Researcher: The target is the iron-sulfur cluster assembly protein CyaY from Buchnera aphidicola.
Target sequence: MHDIMFHKKIKKTLSTIEEVLNNNNKNIDFDYLLLDNMLEITFSNNKKIILTSQIFLKQLWIATSNQGYHLLYKKRTWICIRSKKTIKKILKKEFFIQTNYLFKLNLLNNI
Starting antibody, VH and VL, each numbered sequentially along its own chain: VH: QVQLQQSGSELVRPGASVKLSCKASGYTYTSNIAHWVKQRPGQGLEWIGTIFIFFGLTYYDEKFKNKATLTVDTSSSTAFMQLSSLTSEDSAVYFCTRPFRKRRSKVAREYWGQGTLVTVSA VL: QAVVTQESALTTSPGETVTLTCRSSTGAVAEVYSVNWVQEKPDHFFTGLIGDTSTRYPGVPARFSGSLIGHKAALTITGAQTEDESVYFCALVLSSIKVFGGGTKLTVL

Modeller: Everything here is computed, not measured: a model predicts the interfaces and estimates from them how binding changes.

Researcher: Take I to Y at position 97 of VL first. This residue is in the third VL loop, CDR-L3. What does it do in the starting design?

Modeller: I97 packs against target I55 and makes no hydrogen bond. The variant is predicted to strengthen binding, so it becomes the running best. Y97 still covers I55, but also reaches F56 and hydrogen-bonds to Q54. A likely reason is that tyrosine offers both an aromatic face and a polar group, where isoleucine has only a greasy surface.

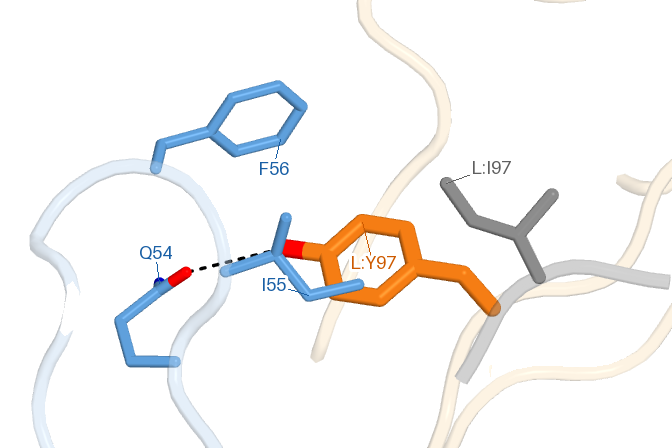
VL I97Y beside target Q54, I55 and F56, with the old side chain in gray, the new one in orange and the target in blue. The close-ups each come from a single predicted structure, whose polar contacts are dashed; the text counts only contacts that most of the models share.

Researcher: Next, S to T at position 34 of VL, in CDR-L1. The serine hydrogen-bonds to target D36. Does the extra methyl group matter?

Modeller: Binding is predicted to stay about the same, and the running best keeps S34. T34 loses the hydrogen bond and only grazes K11 and D36. The whole pose also shifts, with small packing gains and losses along VH, so the contacts give no clean reason for the even result.

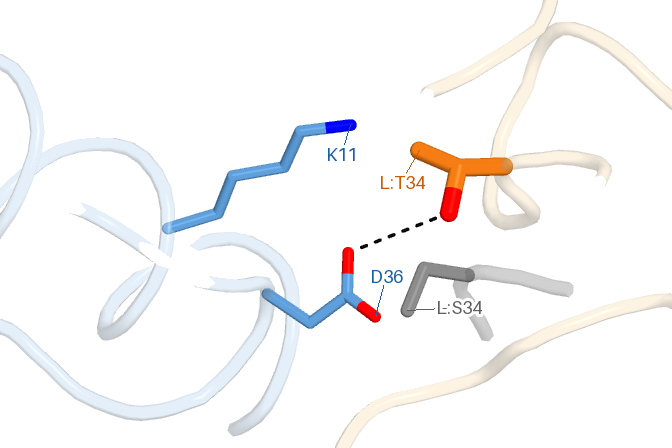
VL S34T, with target K11 and D36.

Researcher: Then V to Y at position 93 of VL, back in CDR-L3. The valine packs on target D36. What does a large aromatic do there?

Modeller: It is predicted to weaken binding, so V93 stays. On paper Y93 gains something: it still packs on D36, and its side chain hydrogen-bonds to that residue's backbone. But the pose shifts again, and several VH contacts are rearranged. Perhaps the bulkier side chain disturbs its surroundings, though the contacts alone don't explain the loss.

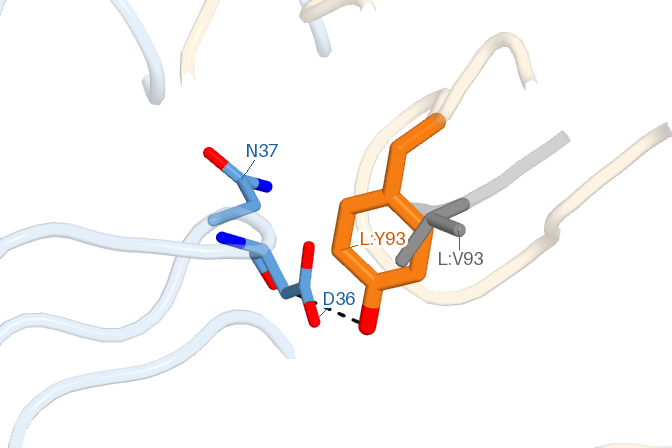
VL V93Y, with target D36 and N37.

Researcher: Now a pair in VH: N to S at position 32, in CDR-H1, and R to K at position 101, in CDR-H3. N32 packs on target E40. R101 forms a salt bridge with D31 and packs on L33.

Modeller: Together, the two substitutions are predicted to strengthen binding, and both are carried forward. S32 now hydrogen-bonds to E40 through its side chain and its backbone. K101 keeps the salt bridge and the packing on L33, and its side chain adds a hydrogen bond to the backbone of Y32. A small polar residue facing E40 and a positive charge facing D31 both make chemical sense, but nothing here separates their shares.

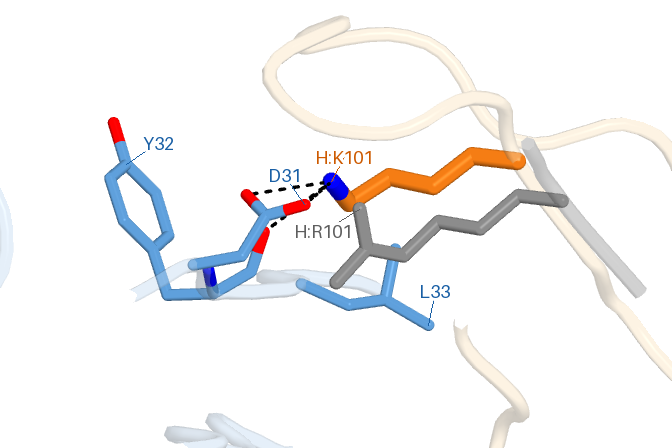
VH R101K, with target D31, Y32 and L33.

Researcher: Back to position 93 of VL, this time V to D. The valine still packs on target D36, so this places an acid near an acid.

Modeller: This variant, too, is predicted to weaken binding, and V93 remains. D93 holds no lasting contact with the target. Repulsion between two negative charges is the likely reason. Some hydrogen bonds elsewhere disappear as well, including one from the side chain of VL S95 to the backbone of S53.

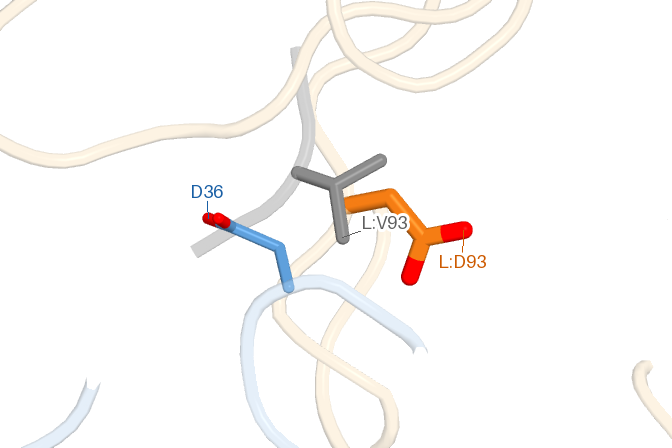
VL V93D, with target D36.

Researcher: What about removing an acid from the same neighbourhood? D to V at position 52 of VL, in CDR-L2. The side chain of D52 hydrogen-bonds to the backbone of target D36, yet its charge sits close to that residue's own negative charge.

Modeller: The prediction is essentially no change in binding, so D52 stays. V52 makes no lasting contact, and the pose shifts. One reading is that losing the hydrogen bond and losing the repulsion roughly cancel out.

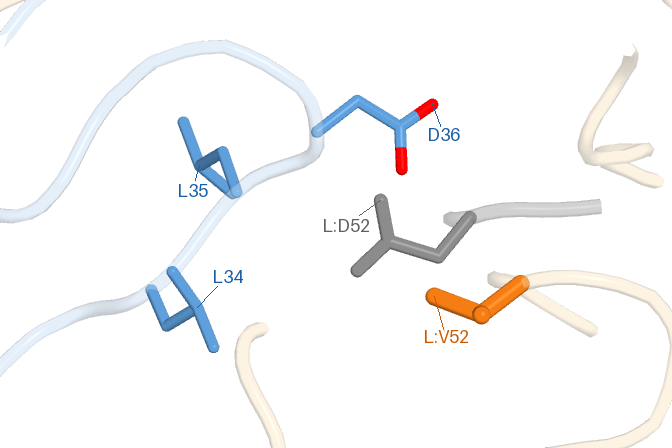
VL D52V, with target L34, L35 and D36.

Researcher: Consider K to D at position 101 of VH. In the running best, K101 has its salt bridge with target D31, its hydrogen bond to the backbone of Y32 and its packing on L33.

Modeller: Here binding is predicted to weaken by a large margin, and K101 is kept. D101 still packs on L33, but the salt bridge and the hydrogen bond are gone. The likely reason is charge: an attraction to D31 has been replaced by a repulsion. A few small contacts gained elsewhere don't make up for it.

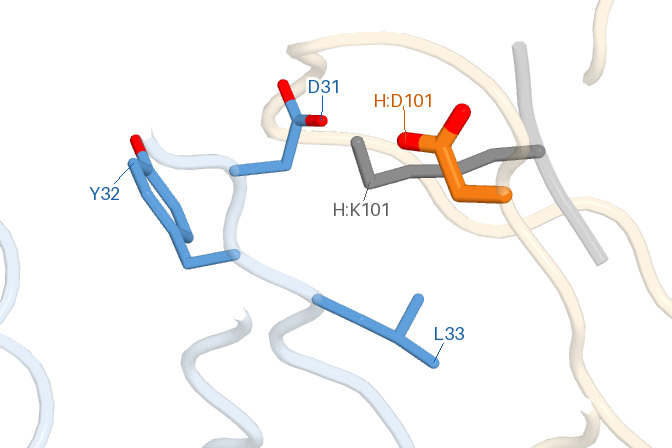
VH K101D, with target D31, Y32 and L33.

Researcher: Position 97 of VL again, Y to W. In the current pose, Y97 packs on target F56. Would a larger aromatic do more?

Modeller: No real difference is predicted, so Y97 stays. W97 packs on F56 just as the tyrosine does. Since one aromatic ring replaces another against the same phenylalanine, an even result is unsurprising.

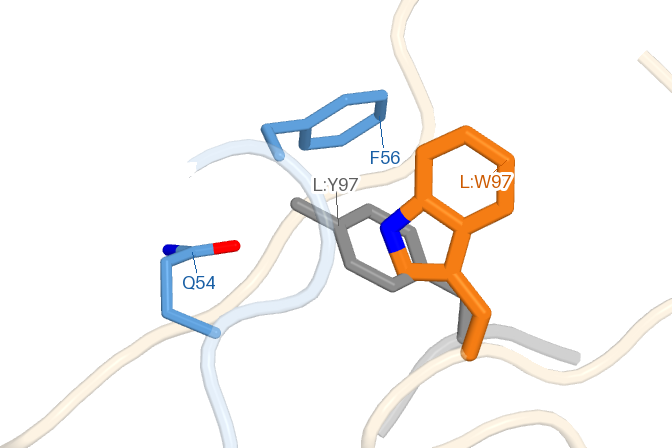
VL Y97W, with target Q54 and F56.

Researcher: V to L at position 32 of VL, in CDR-L1. The valine packs on target I4, and its backbone hydrogen-bonds to H7.

Modeller: This substitution is predicted to strengthen binding, and L32 joins the running best. The leucine packs on I4 and also on D3, while the backbone hydrogen bond to H7 is lost. The longer greasy side chain probably covers more of the target's surface here, which would outweigh that loss.

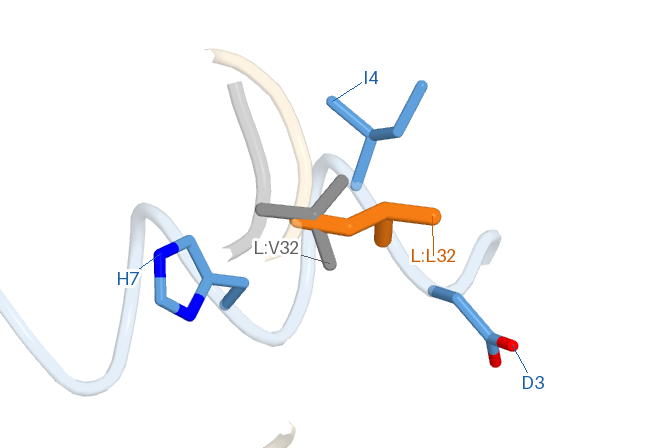
VL V32L, with target D3, I4 and H7.

Researcher: Its neighbour, then: Y to F at position 33 of VL. The tyrosine hardly meets the target, with only a glancing approach to H7.

Modeller: Binding is predicted to hold level, and Y33 is retained. F33 has the same glancing approach. A side chain so far from the target has little to lose when its hydroxyl goes.

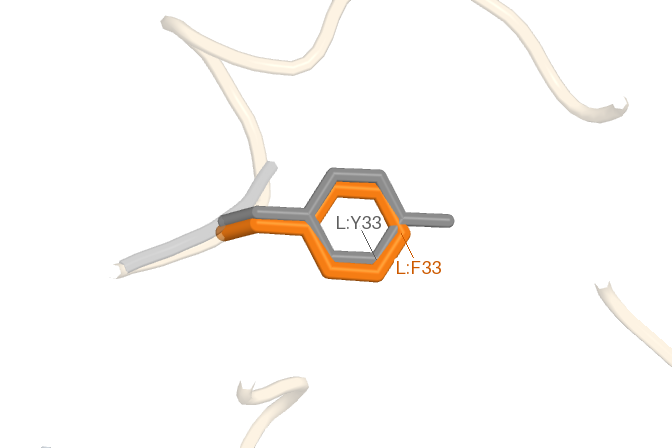
VL Y33F, at a position with no target residue close enough to be drawn.

Researcher: Three at once: in VH, F to Y at position 54, in CDR-H2, and E to I at position 110, in CDR-H3; in VL, S to T at position 34. F54 packs on target K48, E110 has no lasting contact, and S34 hydrogen-bonds to D36.

Modeller: As a set they are predicted to strengthen binding, and all three are carried forward. Y54 packs on both K47 and K48 and hydrogen-bonds to S65. I110 only brushes L35, and T34 has only slight contact with D36 and N37. Y54 gains the most visible contacts, plausibly because tyrosine adds a polar group to the ring, but the set can't be divided. S34T alone made little difference in an earlier background.

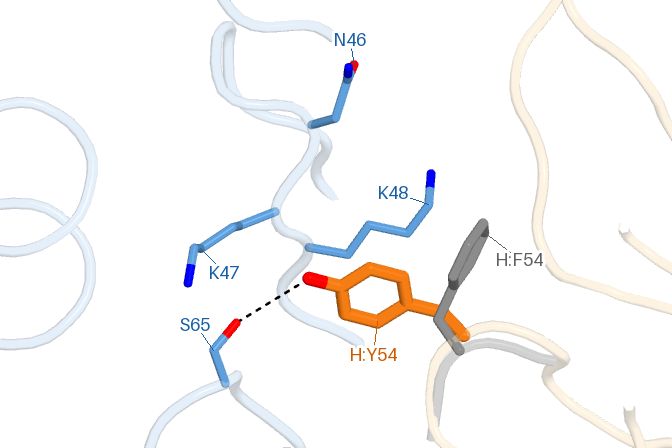
VH F54Y, with target N46, K47, K48 and S65.

Researcher: Now two together: Y to L at position 54 of VH and L to A at position 94 of VL. Y54 has the contacts just described, and L94, in CDR-L3, packs on target I55.

Modeller: The pair is predicted to weaken binding, so neither is kept. L54 still packs on K48 but loses K47 and the hydrogen bond to S65. A94 no longer has a lasting contact. Both positions give up contact, the likely cause overall, though how much each contributes is unknown.

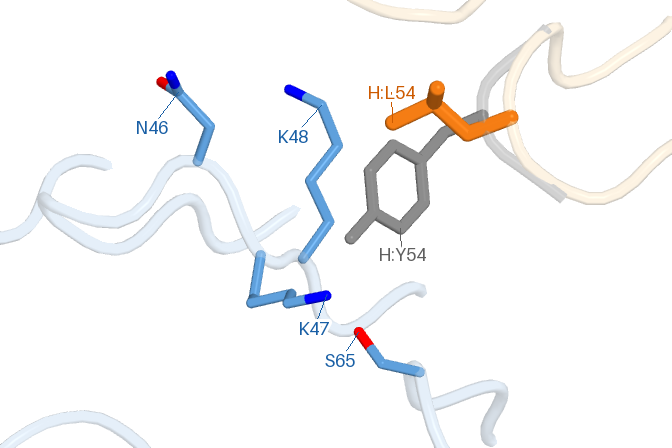
VH Y54L, with target N46, K47, K48 and S65.

Researcher: R to Q at position 104 of VH, in CDR-H3. The arginine's backbone hydrogen-bonds to target D31. Does its charge count?

Modeller: Apparently not much: binding is predicted to be about unchanged, and R104 stays. The backbone hydrogen bond to D31 survives, and the side chain of Q104 adds one to the backbone of F30. The main contact here comes from the backbone, which may be why the side chain can vary.

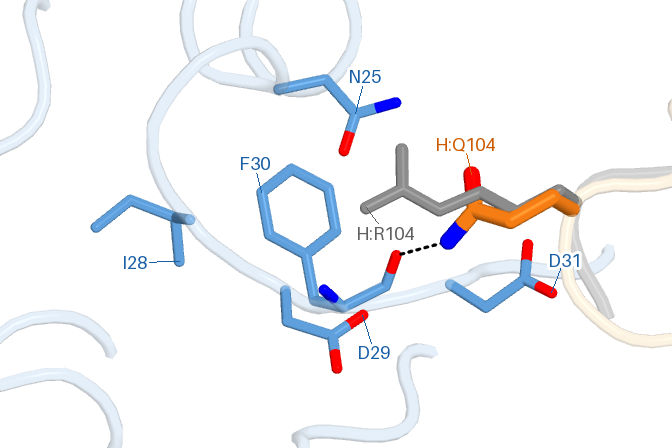
VH R104Q, with target N25, I28, D29, F30 and D31.

Researcher: Another pair: Y to F at position 54 of VH and Y to I at position 97 of VL. Y54 packs on target K47 and K48 and hydrogen-bonds to S65. Y97 packs on Q54 and F56 and hydrogen-bonds to Q54.

Modeller: The two together are predicted to weaken binding, and both tyrosines remain. F54 keeps only its packing on K48, while I97 has no lasting contact. Both lose a polar group that was hydrogen-bonding, a likely reason for the drop. The first variant, the reverse change at position 97, suggests that I97 accounts for part of it; the share of F54 is unclear.

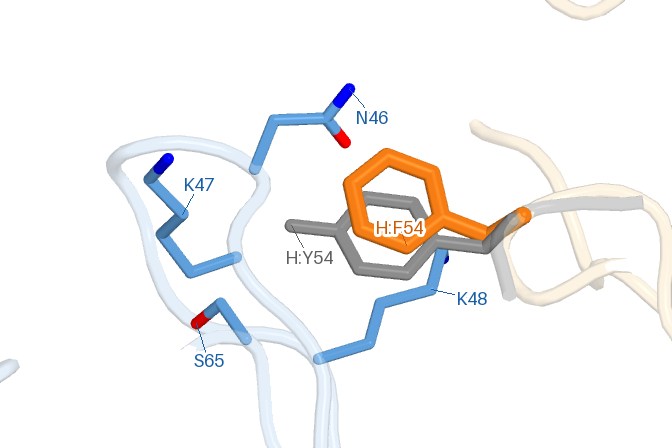
VH Y54F, with target N46, K47, K48 and S65.

Researcher: And S to I at position 95 of VL, in CDR-L3. The serine's backbone hydrogen-bonds to target N37, its side chain hydrogen-bonds to S53 and to the backbone of S53 and I55, and it packs on I55.

Modeller: This variant is predicted to weaken binding, and S95 is kept. I95 packs widely, on F6, H7, I10, S53 and I55, but every one of those hydrogen bonds is gone. Greasy contact probably can't replace them at such a polar spot.

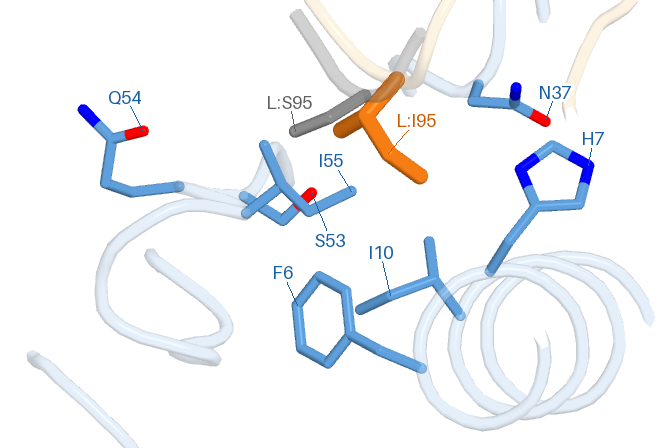
VL S95I, with target F6, H7, I10, N37, S53, Q54 and I55.

Researcher: Which design stands at the end?

Modeller: The one carrying S32, Y54, K101 and I110 in VH, and L32, T34 and Y97 in VL. It is predicted to bind far more strongly than the start.
Final design, VH and VL: VH: QVQLQQSGSELVRPGASVKLSCKASGYTYTSSIAHWVKQRPGQGLEWIGTIFIYFGLTYYDEKFKNKATLTVDTSSSTAFMQLSSLTSEDSAVYFCTRPFKKRRSKVARIYWGQGTLVTVSA VL: QAVVTQESALTTSPGETVTLTCRSSTGAVAELYTVNWVQEKPDHFFTGLIGDTSTRYPGVPARFSGSLIGHKAALTITGAQTEDESVYFCALVLSSYKVFGGGTKLTVL

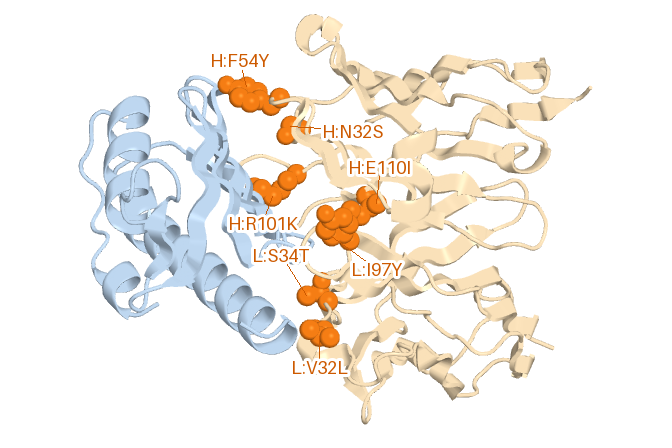
The whole final complex, with the target in pale blue, the binder in pale orange and the side chains that differ from the start as orange spheres.

Researcher: So what does this target want from a binder?

Modeller: Above all, the predictions favor a positive charge at VH 101, facing D31. Lysine and arginine both form the salt bridge, and aspartate there is the costliest change seen. At VL 97 they favor an aromatic side chain near Q54 and F56, with tyrosine and tryptophan about equal and isoleucine weaker. VL 95 suits a small polar residue that can hydrogen-bond around S53, and VL 32 suits leucine over valine against I4.

Researcher: And where is there more doubt?

Modeller: Tyrosine at VH 54, by K47, K48 and S65, and serine at VH 32, by E40, look favorable, but both were only ever changed alongside other residues. VL 52, VL 33 and VH 104 tolerate the single changes tried. The salt bridges from VH R103 to D29 and from VL K98 to D36 look sensible, but are untested.

Researcher: What should a designer avoid?

Modeller: The predictions argue against an acid at VH 101 or VL 93, close to the target's own acids. They also argue against bulk at VL 93, where valine outdoes tyrosine, and against trading the hydrogen bonds of VL 95 for greasy packing. More contact is not always better.